Q: What chemical problem does this site on the phosphatase NudJ from Paenibacillus solanacearum pose?

A: A binder has to cover a largely hydrophobic patch of strand and helix while accommodating the charged side chains and exposed backbone of the surrounding loops. The structures and binding effects discussed here all come from computation, not experiment.

Q: The target sequence is: MQHGYIVVASVSIIQYGKMLIIKETKAPVANQWNFPGGRVERGEDITDAACREVREETGYEINLTGTTGVYPFAATGNAQVLLFHFTAEIAPESRRLHDYEMSEYKWVPASELLLLNKYNLRGEAVIRRITENLIGGRIYPLAFFNRPSVT

The starting design, a 92-residue minibinder, is: SKREELLELLLEFLDPFFRVFNFIQKLPENDEEADRLLDILVSLIQSFSNEGEKPSEEDLKELEKFAKEKGNPDLQRLVKLFREAYKILKKQ

Structure prediction before any mutation:
């Protein structure tokens, strides 16, 4: 929790018009599908958190390409979440998934995430909002991605 | 169009917002001023989607004062961009 918020980095890794979803492994969300991502640690730049979480969950190294925005929402237990969403590509030097054991995963077209009940999604409402922005092309390349954090 | 202008302002808003957030998360956890500033910033983001309560003029002045005291140009830009967006919304 940071200043009253649970801060989350969420990443849509895009390859050939598909994006990666992974199956959560820990209770209470085990067997739910989500974008790669997780909590931003205290004092951690949000872009570093995005890349770290992807590396931990998939073994991929990524280049962040843009954002669909920031998504504040209430979670269970009255927790306030502030989710930063990024788009990314797999870095050219990255190892392939075949060389790294990870959680169950799928590459899916964005439109499949909007199909009712096709996937048991962690946070369906926020994933739907993100997906609608992705399909609508509301992806903003930010100068922030090309610069280090300001001192 | 007004919608296109708002979308362009949102793009300009997100970049400094990300930088300001990184600045805030480096402040002490028990900094009540930082807590309040983050709440106001979240209300700014929600206003672009017409969600939640819009920040008051007093909230905006508080942001401006903090930005000036810390010499933070990204905060100054956020307030300026929001005031521009608010003018467009009021013309509806």
């Amino acid at each position: 929790m940071q200043h009253g918020y649970i801060v989350v980095a969420s990443v849509s890794i895009i390859q050939y018009g598909k994006m990666l979803i992974i199956k959560e492994t820990k209770a209470p969300v085990a067997n739910q599908w989500n974008f790669p991502g997780g909590r931003v640690e205290r004092g951690e730049d949000i872009t570093d958190a995005a890349c770290r979480e992807v590396r931990e969950e998939t073994g991929y190294e990524i280049n962040l390409t843009g954002t669909t925005g920031v998504y504040p929402f209430a979670a269970t237990g009255n927790a306030q979440v502030l989710l930063f969403h990024f788009t990314a590509e797999i870095a050219p030097e990255s190892r392939r998934l075949h060389d790294y054991e990870m959680s169950e995963y799928k590459w899916v077209p964005a439109s499949e995430l909007l199909l009712l009940n096709k996937y048991n999604l962690r946070g369906e409402a926020v994933i739907r909002r993100i997906t609608e922005n992705l399909i609508g092309g509301r992806i903003y390349p930010l100068a922030f991605f090309n610069r280090p954090s300001v001192t | 169009s007004k919608r296109e202008e708002l979308l362009e302002l949102l793009l300009e808003f997100l970049d400094p917002f990300f930088r300001v957030f990184n600045f805030i998360q480096k402040l002490p956890e028990n900094d009540e001023e930082a807590d309040r500033l983050l709440d106001i910033l979240v209300s700014l983001i929600q206003s672009f989607s017409n969600e939640g309560e819009k920040p008051s003029e007093e909230d905006l002045k508080e942001l401006e004062k903090f930005a000036k005291e810390k010499g933070n140009p990204d905060l100054q830009r956020l307030v300026k961009l929001f005031r521009e967006a608010y003018k467009i919304l009021k013309k509806q």

How do they meet?

A: The binder's first helix lays L14, F17, F18 and F21 on the patch, and its second helix sits against the target's H3, Y5 and P72. Each round makes replacements in the incumbent, the best binder so far.

Q: The first round makes F18->A, I24->L and L27->V. F18 nestles among the target's I46, T67, V70, F84, F86, L142 and F144, I24 packs and hydrogen-bonds with its H3, and L27 grazes its H3 and R42. What happens?

A: The variant ranks worse. A18 reaches only the target's F144 and F145. L24 keeps just the backbone bond to H3, while V27 gains backbone bonds to H3 and R42. Removing the buried ring is the likeliest cost, though the replacements are not separated.

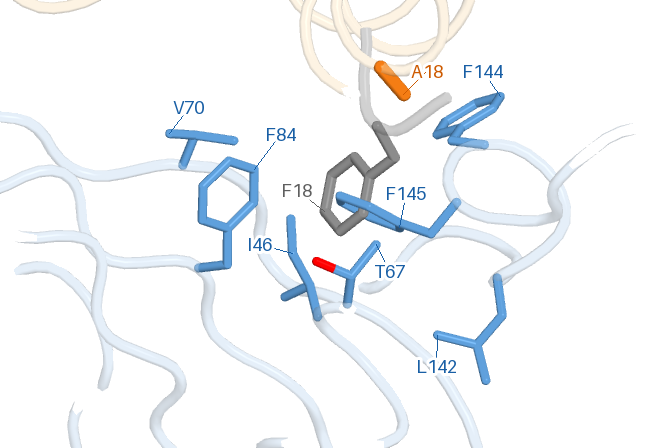
F18->A beside target residues including I46, F84 and F144, with the old side chain gray, the new one orange and the target's residues blue. Each close-up shows one of several predicted models, with close polar atoms joined by dashes; only those that persist from model to model count as bonds in the text.

Q: What about S49->F, at a second-helix position with no steady target contact?

A: Predicted binding is reduced. F49 finds no partner either, and the binder's I45 loses the target's P72. The bulky ring may disturb the helix's seating.

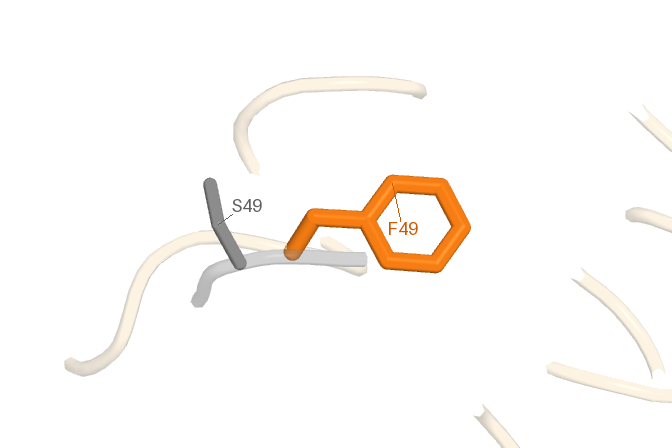
S49->F, with no target residue near enough to draw.

Q: L10, in the first helix, also lacks a steady contact. How does L10->I fare?

A: It ranks worse, even though I10 now packs against the target's Y140. The contacts do not explain this, although beta-branched isoleucine generally suits helices less well than leucine.

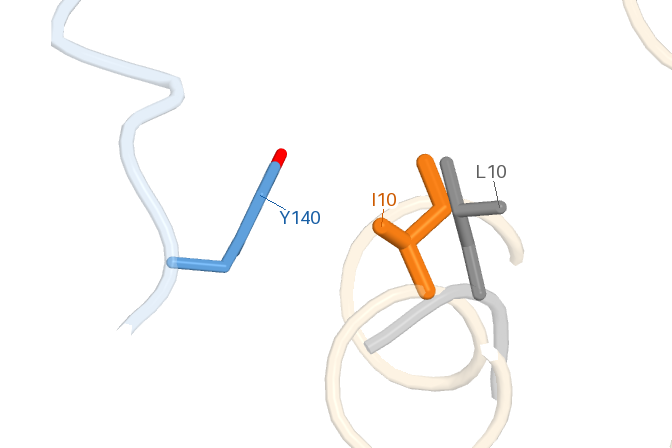
L10->I beside the target's Y140.

Q: Next come L14->E, Q25->N and D31->N. L14 rests on the target's G69 and Y140, Q25 hydrogen-bonds to its E44 backbone, and D31 brushes its H3.

A: The modelled interface deteriorates sharply. E14 touches the target's F145 instead, and the binder's F18 loses T67 and L142. N25 adds backbone bonds to the target's E41 and G43, while N31 still only brushes H3. A charge on the hydrophobic face is the main suspect, though not isolated.

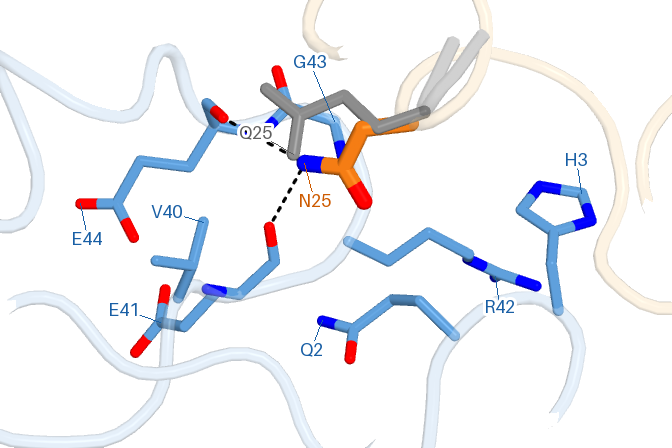
Q25->N beside the target's loop from V40 to E44.

Q: And L11->S, I24->H and L38->V? The old residues pack on the target's Y140, H3 and Y5, respectively.

A: Predicted binding is much weaker. S11 and V38 keep their partners, but H24 has no steady contact, and the binder's Q25 and E29 lose hydrogen bonds to the target's backbone. Losing the hold on H3 may loosen this end, but any of the replacements could contribute.

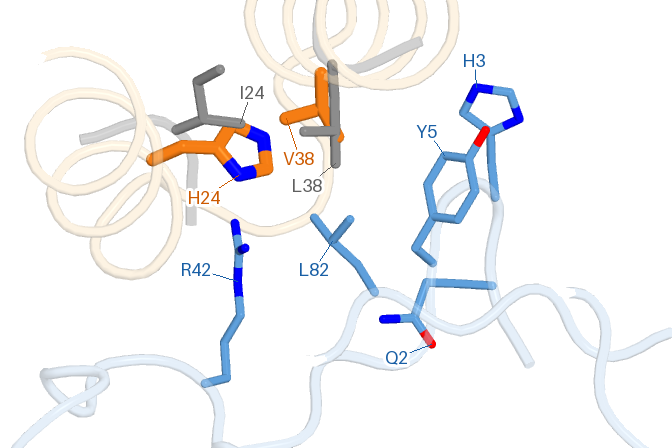
L38->V and I24->H with the target's Q2, H3, Y5, R42 and L82.

Q: Does L27->M matter, given that this loop leucine only skims the target's H3 and R42?

A: Predicted binding is essentially unchanged. M27 skims the same residues, so this edge seems to accept either hydrophobic chain. New contacts from the binder's Q25 to the target's Q2, and from L38 to L82, bring no clear gain.

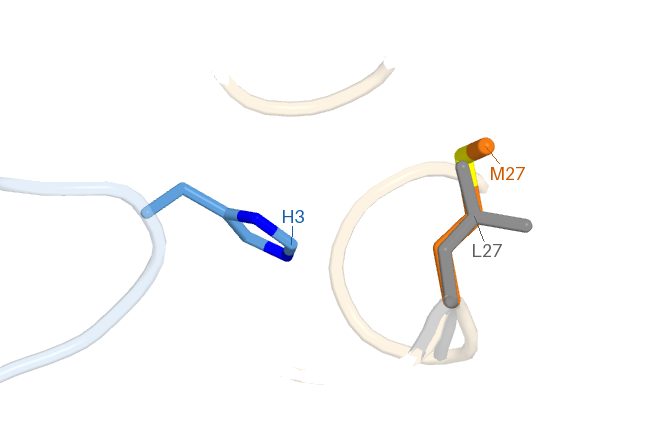
L27->M near the target's H3.

Q: What does L7->R do, at a first-helix position without a steady partner?

A: It ranks about the same. R7 only grazes the target's R138, perhaps too lightly for the like charges to matter. The binder's I45 slips off the target's P72 without evident cost.

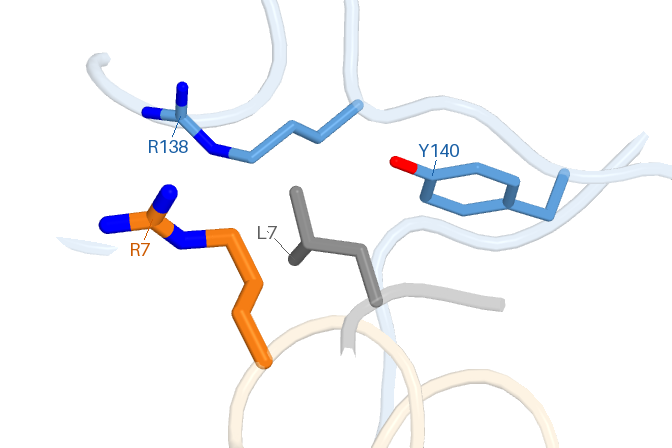
L7->R near the target's R138 and Y140.

Q: V42 sits against the target's Y5, P72 and L82. What follows from V42->A?

A: It is predicted to diminish binding greatly. A42 no longer reaches P72, and across the interface the binder's L14 loses the target's G69 while F18 loses V70 and L142. Valine's fit here may help seat both helices.

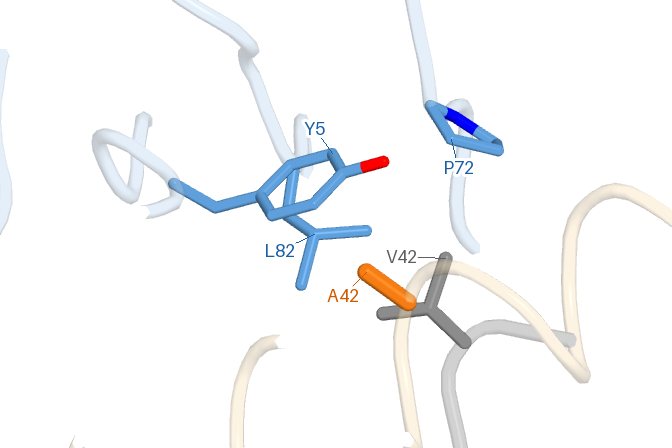
V42->A among the target's Y5, P72 and L82.

Q: Now take R19->Y, P28->W and L38->H. R19 lies against the target's F144, P28 lightly touches its H3 and R42, and L38 packs on its Y5.

A: The variant ranks far worse. No reliable bound arrangement emerges, so new contacts cannot be described. Losing a loop proline or making a packing position polar could each be disruptive, but the cause is unresolved.

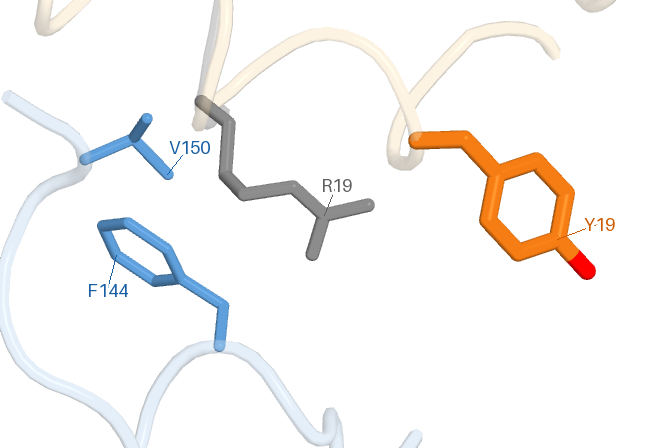
R19->Y, laid onto the earlier design's pose, near the target's F144 and V150.

Q: What about F18->I alone, in the pocket running from the target's I46 to F144?

A: Predicted binding is far weaker. I18 retains only the target's F84. As with alanine, most of the pocket goes untouched, suggesting that it needs the ring's reach and shape as well as hydrophobicity.

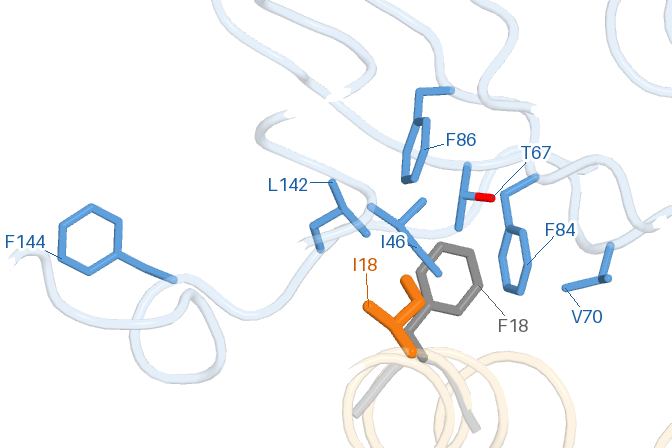
F18->I among the target's I46, T67, V70, F84, F86, L142 and F144.

Q: Another round combines L11->A, I24->V and Q25->N. The old residues meet the target's Y140, H3 and E44 backbone, respectively.

A: The modelled interface improves, and this variant becomes the incumbent. A11 and V24 preserve the old contacts. N25 hydrogen-bonds to the target's E41 and E44 backbone, packs on R42 and pairs backbone to backbone with G43. The shorter amide plausibly fits this loop better, but it also appeared in a much poorer variant and cannot take sole credit.

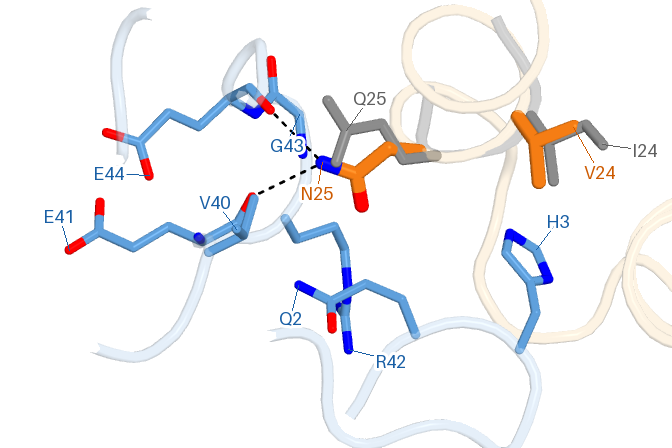
Q25->N and I24->V beside the target's Q2, H3 and V40 to E44.

Q: On that incumbent, what does L44->M do? The second-helix leucine has no steady target contact.

A: It is predicted to boost binding and is carried forward. M44 has no steady contact either, so the interface offers no explanation. An effect on the binder's own packing is possible.

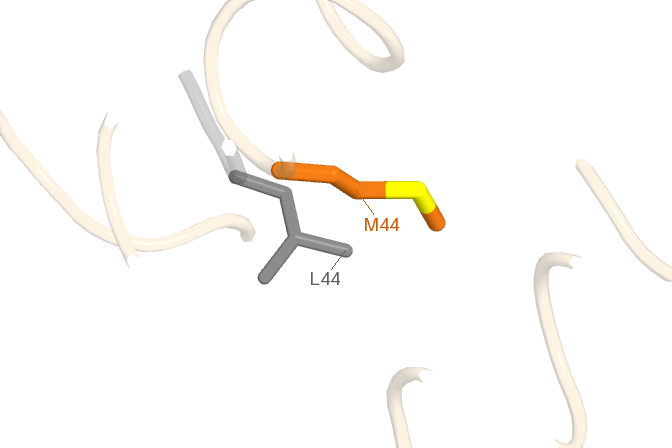
L44->M, with no target residue within drawing range.

Q: Consider N22->T, A34->L and D35->I. N22 packs on the target's D45 and hydrogen-bonds to its I46 backbone. A34 and D35 both touch its H3, D35 with a hydrogen bond.

A: Predicted binding is weaker. T22 keeps D45, and L34 and I35 pack on H3, but both hydrogen bonds vanish, as does the salt bridge from the binder's K26 to D45. Hydrophobic bulk seems a poor exchange for these polar links.

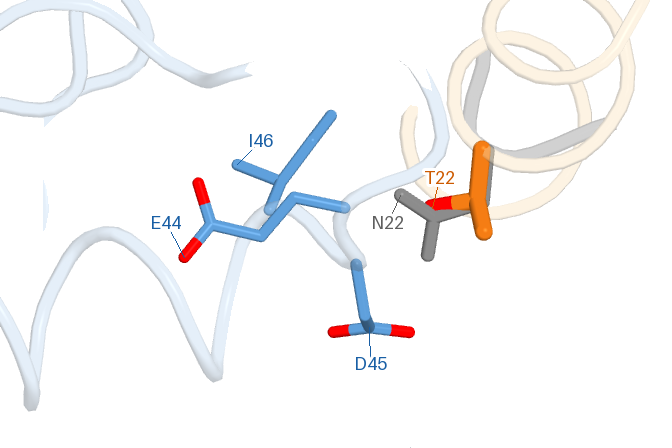
N22->T beside the target's E44, D45 and I46.

Q: How does V42->L suit the space between the target's Y5, P72 and L82?

A: The modelled interface deteriorates greatly. L42 misses P72, and the binder's I45 loses the target's V70 and P72. With both a smaller and a larger side chain ranking far worse, the site appears to select for valine's size and shape.

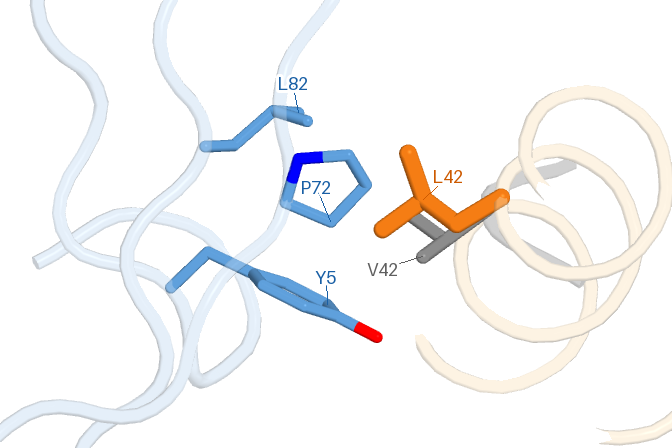
V42->L among the target's Y5, P72 and L82.

Q: And K2->L, near the binder's N-terminus, where the lysine has no steady partner?

A: The ranking barely moves. L2 has no partner either, so this position probably matters little to the interface.

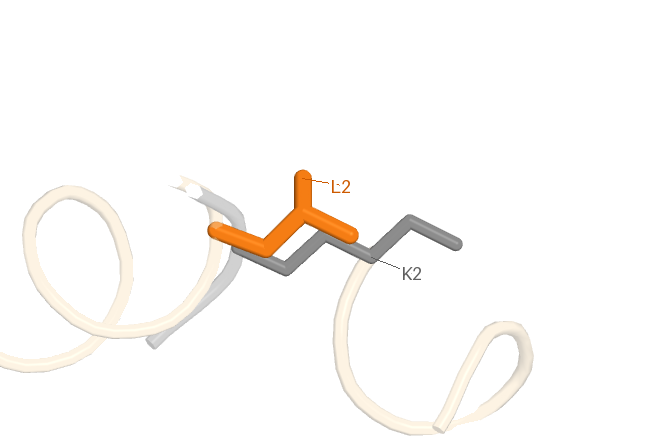
K2->L, with no target residue close enough to show.

Q: What of F21->L, N22->S and E51->K? F21 covers the target's V7, I46, L82 and F84, N22 engages its D45 and I46, and E51 forms a salt bridge with its R129.

A: Predicted binding is greatly reduced. L21 keeps only I46 and F84, S22 loses steady contact, and K51 puts a positive charge beside R129. The binder's K26 also loses its salt bridge. Poorer packing, lost bonds and repulsion could all contribute.

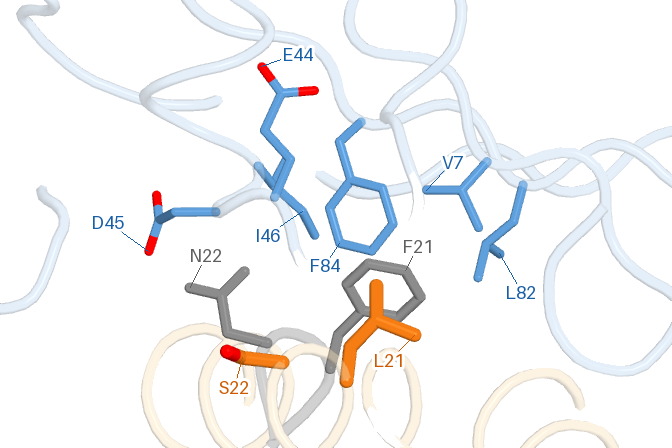
F21->L and N22->S with the target's V7, E44, D45, I46, L82 and F84.

Q: Then come D31->E, D39->N and E51->Q. D31 brushes the target's H3, D39 hydrogen-bonds to its Y5, and E51 pairs with its R129.

A: This ranks worse. E31 and Q51 have no steady contact, N39 only grazes Y5, and the binder's V24 loses H3. A neutral amide cannot form a salt bridge and accepts hydrogen bonds less strongly than a carboxylate, which may explain the decline.

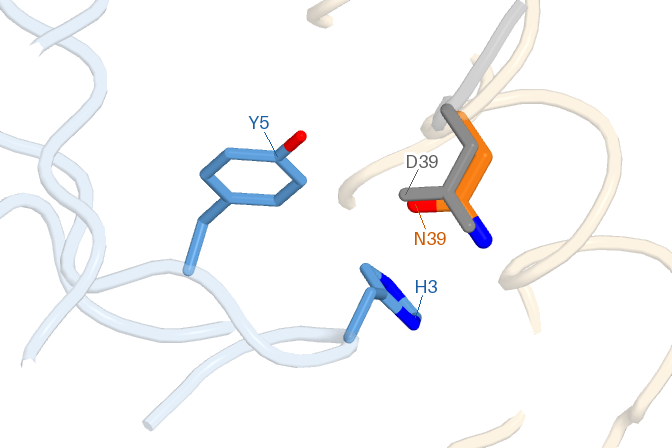
D39->N near the target's H3 and Y5.

Q: I45 rests on the target's V70 and P72. What does I45->V do?

A: Predicted binding stays about level, and the incumbent stands. V45 keeps both partners, so isoleucine's extra carbon seems dispensable. The binder's D15 picks up a bond to the target's F144 backbone without clear benefit.

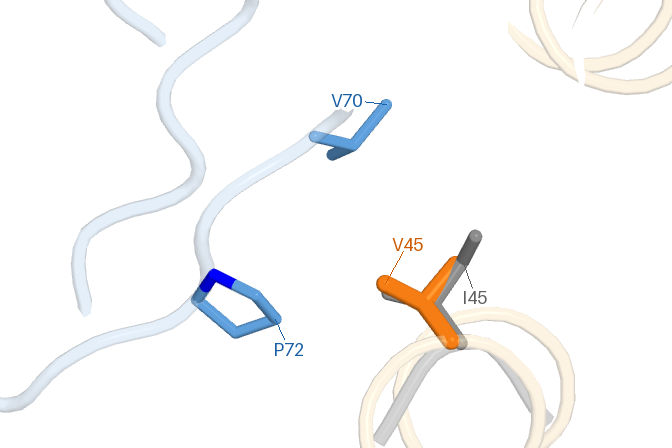
I45->V against the target's V70 and P72.

Q: Which design is best overall?

A: The one carrying L11->A, I24->V, Q25->N and L44->M. It ranks better than the start and has a confidently modelled interface. Its sequence is: SKREELLELLAEFLDPFFRVFNFVNKLPENDEEADRLLDILVSMIQSFSNEGEKPSEEDLKELEKFAKEKGNPDLQRLVKLFREAYKILKKQ

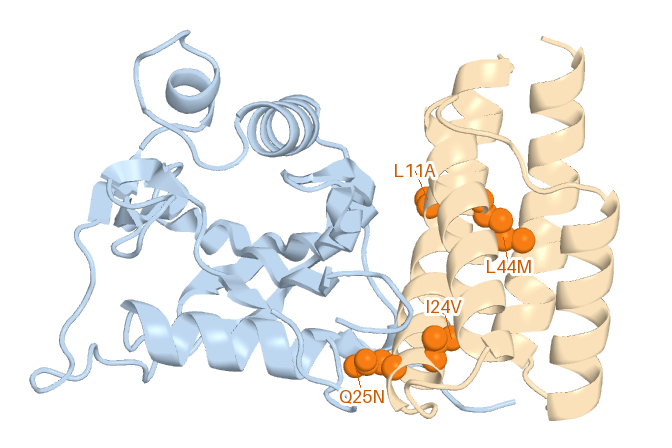
The final complex, with the target pale blue, the binder pale orange and side chains that differ from the start as orange spheres.

Q: What does this target want from a binder?

A: The predictions favor a hydrophobic center with a well-matched polar rim. The clearest preferences are phenylalanine at binder position 18, filling the pocket around the target's I46, F84 and L142, and valine at 42, against its Y5, P72 and L82. Binder residues L14, F17, F21 and L38 complete the nonpolar face, and position 45 accepts isoleucine or valine.

At the rim, with evidence from combined replacements, they favor binder asparagines at 22 and 25 for the target's backbone from E41 to I46, a compact hydrophobic residue at 24 beside its H3, and acids at 35, 39 and 51 for its H3, Y5 and R129. Methionine at 44 is favored for reasons the contacts leave open.

The predictions argue against shrinking the binder's central rings, resizing V42, adding bulk at 49, putting isoleucine at 10, placing charge on the hydrophobic face, or facing the target's R129 with lysine.